Mutating a minibinder against a Bacteroidales redoxin domain protein

The target was a redoxin domain protein from Bacteroidales, annotated as a precursor; the sequence used may be one domain of it.

Target sequence: MKEETDNRDTGFIVAVGDPAPDFQIHYQDGNTQSLKSLRGKVVLIQFAASWCKVCQDIMPLMEREFNLRYKSHPDFTLFAVCRGQTPEEVQQFAEKVKVTYPLTLDEDESIFRLYALAKAGVTRNVLIDKDGKIVYLTRLYNEQEFAQLNKTIDSLLQP

The site was made mostly of target loops (W51, C52, A118 to T123, L140 and Y141), with K53 to C55 in a helix and R83 and R139 on strands. The binder, 64 residues long, faced it with helices 1 and 2.

Starting binder: GPVTKELIKEMERLADEIYDLAKKFGEEHIAYGYLDMVQMSKTAEEARKLKKEIEEFLEELKSR

Here is the predicted structure of the unmutated complex.
């Protein structure tokens, strides 16, 4: 128990099997929609920030292995939640990293805090199934976990 | 050699200290960035180099 907690002490306050906490997604263009409105879709959320080196290193992988891989699938969506950044900082970040999935706003960190502790590190992904349940969580980058993330998405997108 | 749990925990404490000091200047997010880098460290050499960087930043914060 204790060693499993140490190996998996990631700062998440949600767990696989939980309903994903709902929130308003704030797009750069000013549009919003609730996470709940995405029921029927498999949702991959990346928590990121421009001041996060690890996030920046991972984002080309996110673009290639998830965004582009599932680009034609109508029931998949991926967006980043940019923790604690102004719209201007997020726009500059988007230009630097050149990914084509949306970088969305969380200027006051209130969305991040639904999923993780306030002092926790930023680099994490949350996979949500079509019913709004959390089905996979990643912290930082691990090749085996990201392969499992792909496999899980493939399974969830099966007709 | 591989990084130890003890070194990682020590560096996490240093990142916590950055959080507390940098919060006074609205820069606490720097601590979250270091925490990610600390937790990504695989070797003791990587960790010691990062620890030196963290300690230098702490000294800079204390001098403000």
């Amino acid at each position: 128990m204790k060693e499993e907690t140490d190996n998996r002490d990631t700062g998440f306050i949600v767990a696989v099997g939980d309903p994903a906490p709902d929130f308003q997604i704030h797009y750069q263009d000013g549009n919003t929609q609730s996470l709940k409105s995405l029921r029927g879709k498999v949702v991959l959320i990346q928590f990121a920030a421009s001041w996060c080196k690890v996030c920046q290193d991972i984002m080309p992988l996110m673009e290639r292995e998830f965004n582009l891989r599932y680009k034609s699938h109508p029931d998949f969506t991926l967006f980043a939640v940019c923790r604690g950044q102004t719209p201007e900082e997020v726009q500059q970040f988007a230009e630097k990293v050149k990914v084509t999935y949306p970088l969305t706003l969380d200027e006051d960190e209130s969305i991040f805090r639904l999923y993780a502790l306030a002092k926790a590190g930023v680099t994490r992904n949350v996979l949500i199934d079509k019913d709004g349940k959390i089905v996979y969580l990643t912290r930082l980058y691990n090749e085996q976990e990201f392969a499992q993330l792909n496999k899980t998405i493939d399974s969830l997108l099966q007709p | 050699g591989p990084v130890t749990k003890e070194l990682i925990k020590e560096m996490e404490r240093l990142a916590d200290e950055i959080y507390d000091l940098a919060k006074k200047f609205g820069e606490e997010h720097i601590a979250y960035g270091y925490l990610d880098m600390v937790q990504m460290s695989k070797t003791a050499e990587e960790a010691r180099k990062l620890k030196k960087e963290i300690e230098e930043f702490l000294e800079e914060l204390k001098s403000r």

Nothing was measured in a lab: every structure and every effect was computed. Each variant was made from the best design so far, the incumbent, and compared with it. All mutations were in the binder.

Variant 1. Per the model, Y32D probably lowered affinity for the target. Y32, on helix 2, had packed against target W51, R83 and K119 and hydrogen-bonded to the backbone of A118. With aspartate, the binder could not be placed reliably. A short, charged side chain presumably could not replace the ring's nonpolar surface. The starting design remained the incumbent.

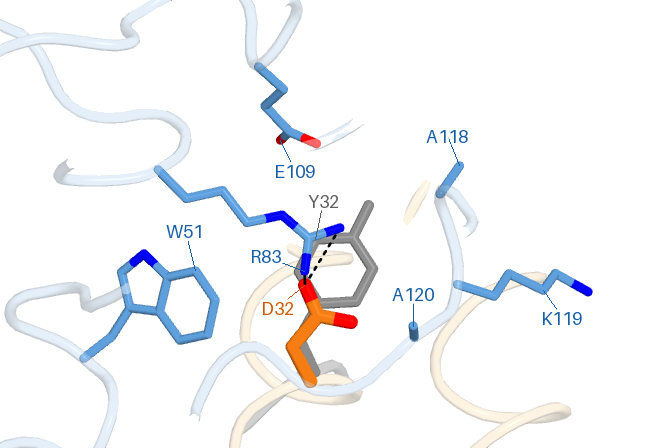
Y32D near target W51, R83 and K119, with the old side chain gray, the new one orange and target residues blue. Each close-up shows one of several predicted models, with close polar atoms joined by dashes; the description keeps to bonds found in a majority of the models.

Variant 2. Basically, D36I pushed predicted binding far downward. D36, on helix 2, had hydrogen-bonded to the target backbone at V122 and T123 and to the T123 side chain, formed a salt bridge with R139, and packed against V54, G121 and L140. The variant had no dependable bound arrangement. Isoleucine offers neither charge nor side-chain hydrogen bonds, so it likely left these polar groups unpartnered. D36 stayed.

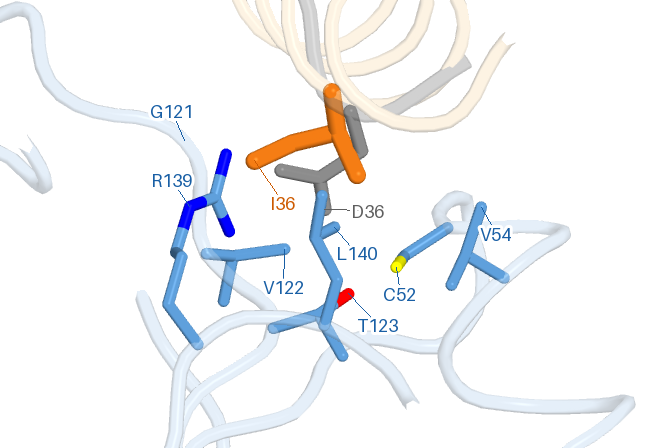
D36I, laid onto the earlier design's pose, among target V122, T123 and R139.

Variant 3. After M40Q, the predicted affinity was higher. M40, on helix 2, had rested against target V54 and L140. Glutamine kept L140, reached Y141 and hydrogen-bonded to its backbone. Elsewhere, binder M37 met target K53, while binder D20 lost its salt bridge with target K119. An amide on a side chain of similar length seemed to suit a patch where backbone lay beside nonpolar groups. This variant became the incumbent.

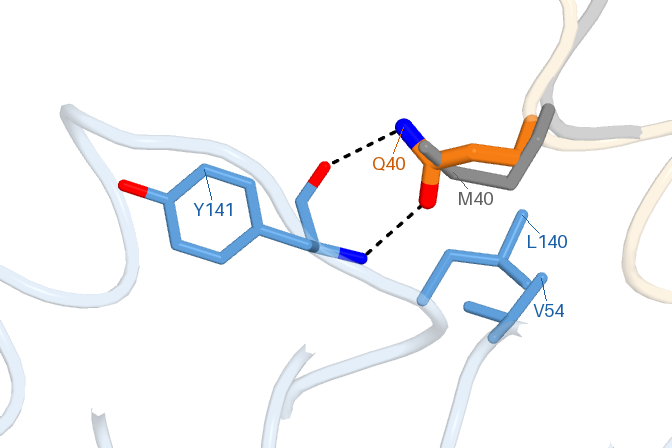
M40Q beside target V54, L140 and Y141.

Variant 4. Computed for K42L: weaker binding to the target. K42, in a binder loop, had only grazed target Y141, and leucine made no lasting contact. Binder Q40 lost its hydrogen bond to the Y141 backbone, and binder M37 left target K53. The cost may therefore have been indirect, through unsettled neighbours on helix 2. K42 was retained.

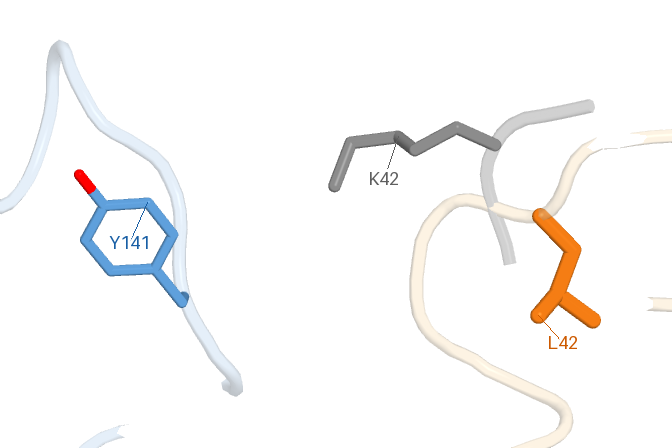
K42L near target Y141.

Variant 5. The Y32L form of the binder was predicted to grip the target more tightly. Leucine kept the tyrosine's packing against target W51 and K119 but gave up R83. On helix 1, binder D16 and D20 both gained salt bridges with K119. A compact nonpolar side chain may have covered the tryptophan while letting the lysine settle toward those acids. Y32L joined M40Q in the incumbent.

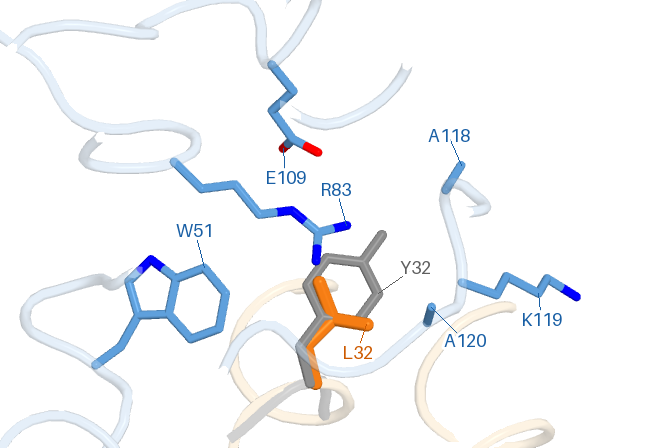
Y32L among target W51, R83 and K119.

Variant 6. Per the model, Q40L probably lowered affinity sharply. In the incumbent, Q40 packed against target V54 and L140 and hydrogen-bonded to the Y141 backbone; leucine kept only the packing. Binder D16 gained packing against target K119, but binder D36 lost contact with target G121 and its hydrogen bonds to the V122 and T123 backbone. Glutamine had now outperformed both methionine and leucine, which suggested that its polar tip helped seat the helix. Q40 stayed.

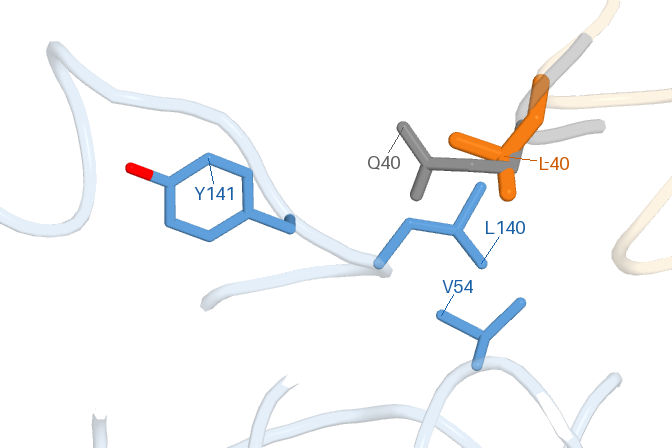
Q40L beside target V54, L140 and Y141.

Variant 7. Basically, L35F pushed expected binding downward. L35, on helix 2, had lain lightly against target K119, A120 and G121. Phenylalanine found no stable contact there, and binder Q40 came away from target L140. The rigid ring perhaps fitted poorly along this loop, so extra bulk brought no extra packing. The mutation was dropped.

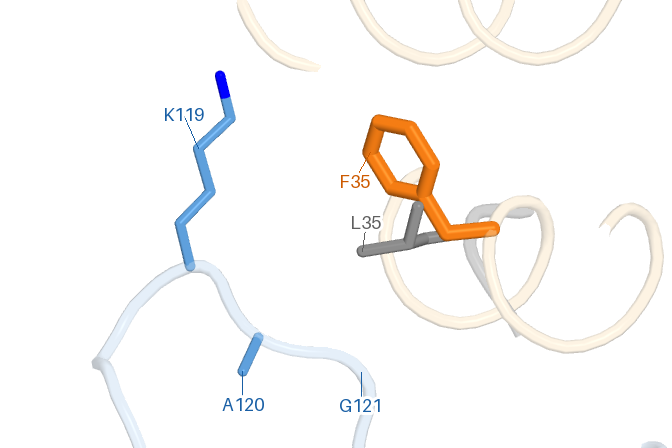
L35F alongside target K119, A120 and G121.

Variant 8. After D36E, the modelled affinity was lower. Glutamate preserved the hydrogen bonds to target V122 and T123 and the salt bridge with R139. Its packing, however, moved from V54 and L140 to C52 and V122, with G121 retained, and binder M37 lost target K53. The charge was unchanged, so the extra methylene probably altered how closely the helix could sit. Aspartate was kept.

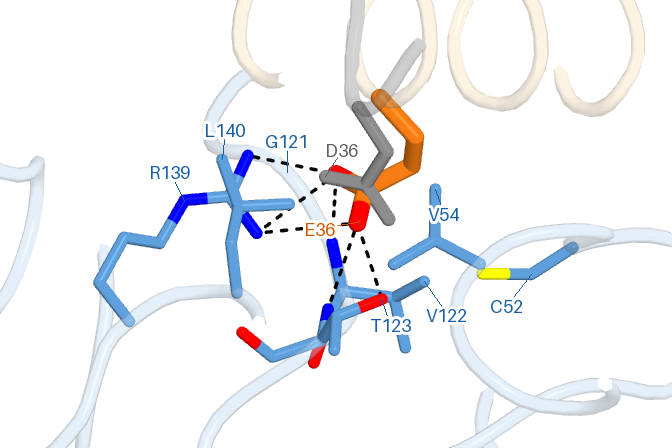
D36E among target C52, V122, T123 and R139.

Variant 9. Computed for Q39F: weaker binding. Q39, on helix 2, had hydrogen-bonded to target R139. Phenylalanine, which cannot make that bond, lay against target K2 instead, and the binder shifted position. The salt bridges from binder D16 and D20 to target K119 disappeared, as did the packing of binder Q40 against target L140. The glutamine apparently helped fix the binder's orientation, and it stayed.

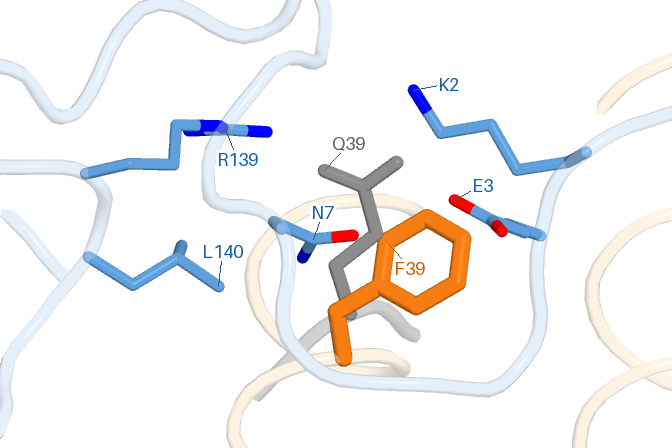
Q39F with target K2, R139 and L140.

Variant 10. The Y19V form was predicted to grip the target far less tightly. Y19, on helix 1, had packed against target K119, whereas valine had no consistent contact with the target. K119 also lost its salt bridge with binder D16 and its packing with binder L32. The aromatic ring likely supported the lysine's flexible chain, holding it where other binder residues could reach it. Y19 was retained.

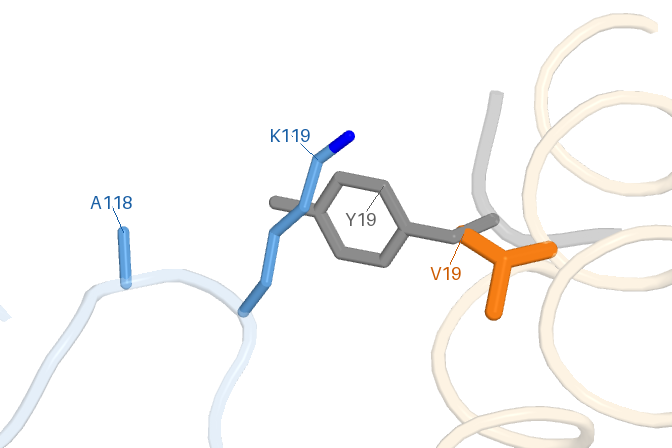
Y19V near target A118 and K119.

Variant 11. Per the model, L32M probably reduced affinity. Methionine packed against target W51 and K119, as leucine had, and added R83. The contacts did not explain the decline, though the earlier tyrosine had also reached R83 and also fell short of leucine. A more flexible side chain may cost more to hold in place. L32 stayed.

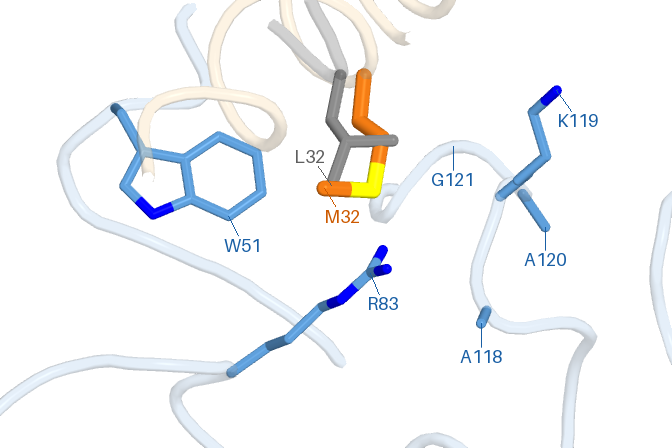
L32M among target W51, R83 and K119.

Variant 12. Basically, G33T pushed predicted binding downward. G33, on helix 2, had only brushed target W51. Threonine packed against it and hydrogen-bonded to the backbone of W51 and K53, gains that did not account for the result. Threonine branches at its first side-chain carbon, which helices tend to accommodate poorly, and that might have outweighed them. The incumbent was unchanged.

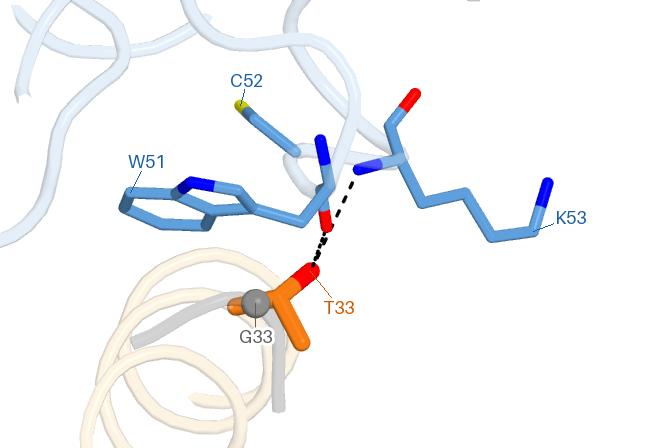
G33T beside target W51, C52 and K53.

Variant 13. After L32E, the expected affinity was much lower. Glutamate still touched target W51 and formed a salt bridge with R83, but it lost the packing against K119 and came close to the like charge of target E109. Repulsion and the cost of removing water from an acid plausibly exceeded what the salt bridge returned. With aspartate also having lost ground here, the position seemed ill-suited to acids. Leucine was kept.

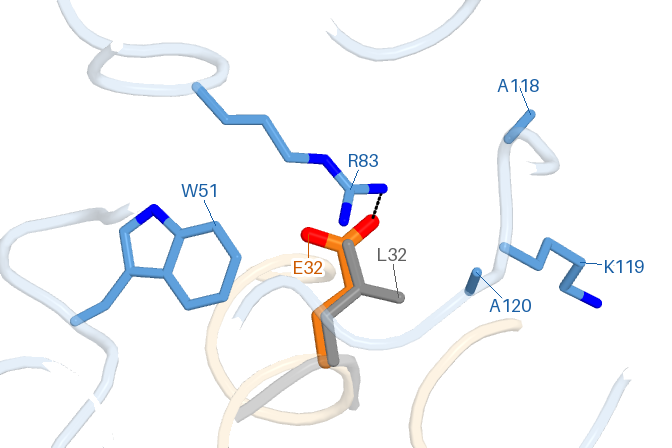
L32E among target W51, R83 and K119.

Variant 14. Computed for G33L: weaker binding. Where glycine had skimmed target W51, leucine packed against K53, and binder M37 lost its own contact with that lysine. The new side chain seemed to trade one contact for another while offering no polar partner to the nearby backbone. It was not carried forward.

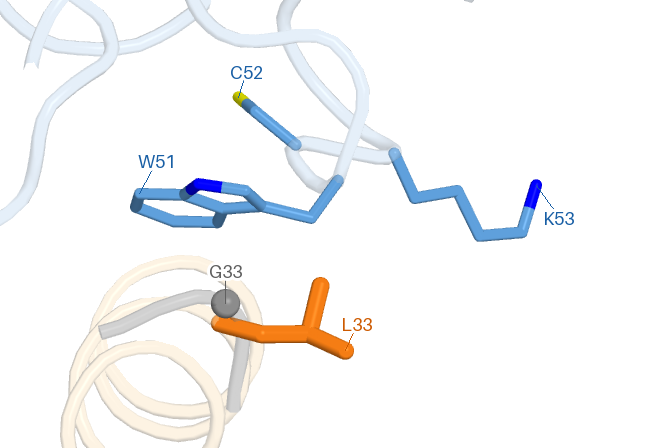
G33L beside target W51, C52 and K53.

Variant 15. The H29N form was predicted to grip the target about as tightly as the incumbent. Histidine and asparagine both packed against target W51 from helix 2. That contact apparently did not require a ring on the binder's side. With no clear gain, H29 stayed.

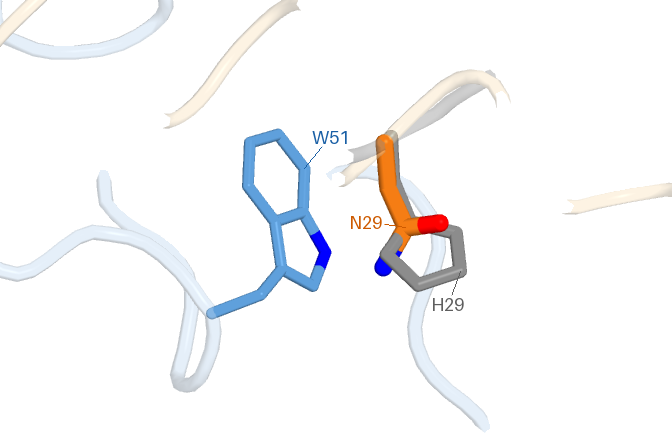
H29N next to target W51.

Variant 16. Per the model, G33M probably left affinity about the same. Methionine turned glycine's faint touch on target W51 into packing, while binder M37 again lost target K53. The gain and loss may have cancelled; leucine had incurred the same loss without packing against W51. The incumbent stood.

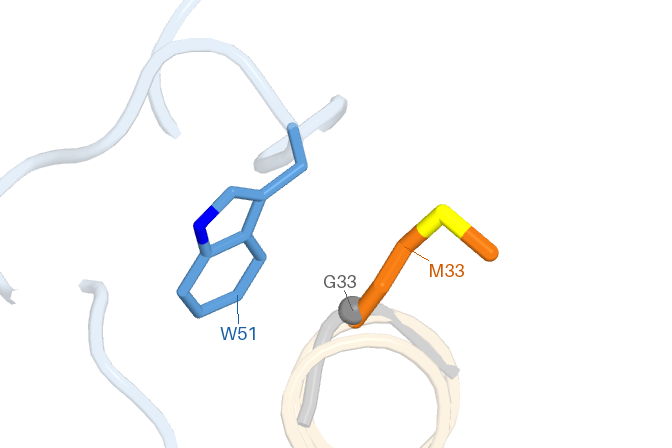
G33M next to target W51.

Variant 17. Basically, G33N pushed predicted binding upward. Unlike glycine, asparagine packed against target W51 and hydrogen-bonded to the backbone of W51 and K53, with binder M37 still against K53. Threonine had shown the same contacts and fared worse, so these alone could not explain the gain. The amide may have reached the backbone with less strain on the helix. This variant became the incumbent.

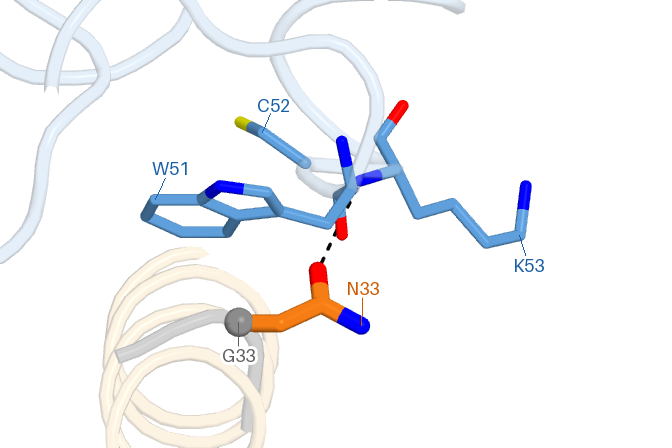
G33N beside target W51, C52 and K53.

The best design overall carried Y32L, G33N and M40Q and was predicted to bind far better than the starting binder, with a confidently modelled interface.

Final binder: GPVTKELIKEMERLADEIYDLAKKFGEEHIALNYLDMVQQSKTAEEARKLKKEIEEFLEELKSR

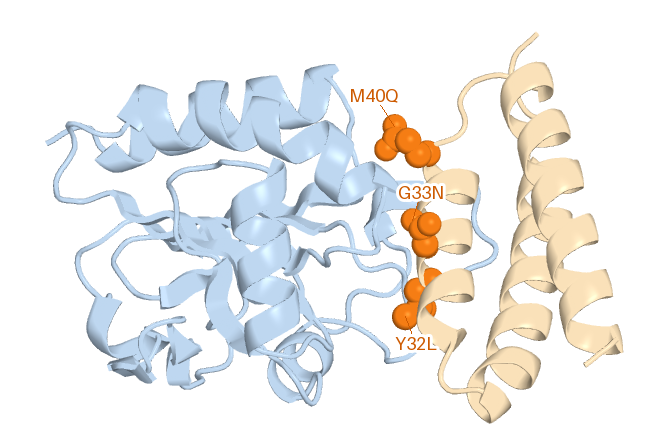
The final complex, with the target pale blue, the binder pale orange and the side chains that differ from the start as orange spheres.

The predictions favored a binder whose helix 2 met the target's loop backbone with well-sized polar side chains. Binder D36 was central, pairing with target V122, T123 and R139, and neither a longer acid nor isoleucine could stand in for it. Amides were preferred around it: N33 for the backbone of target W51 and K53, Q39 for R139, and Q40 for the Y141 backbone. Target W51 and K119 were best served by a compact nonpolar leucine at binder position 32, with binder Y19 supporting the lysine and D16 and D20 matching its charge. Position 29 accepted histidine or asparagine.

The predictions argued against acids at binder position 32, nonpolar replacements at 36, 39 and 40, threonine or leucine at 33, and shrinking Y19 to valine. Even the lightly engaged L35 and K42 were better left in place than changed to phenylalanine and leucine, respectively.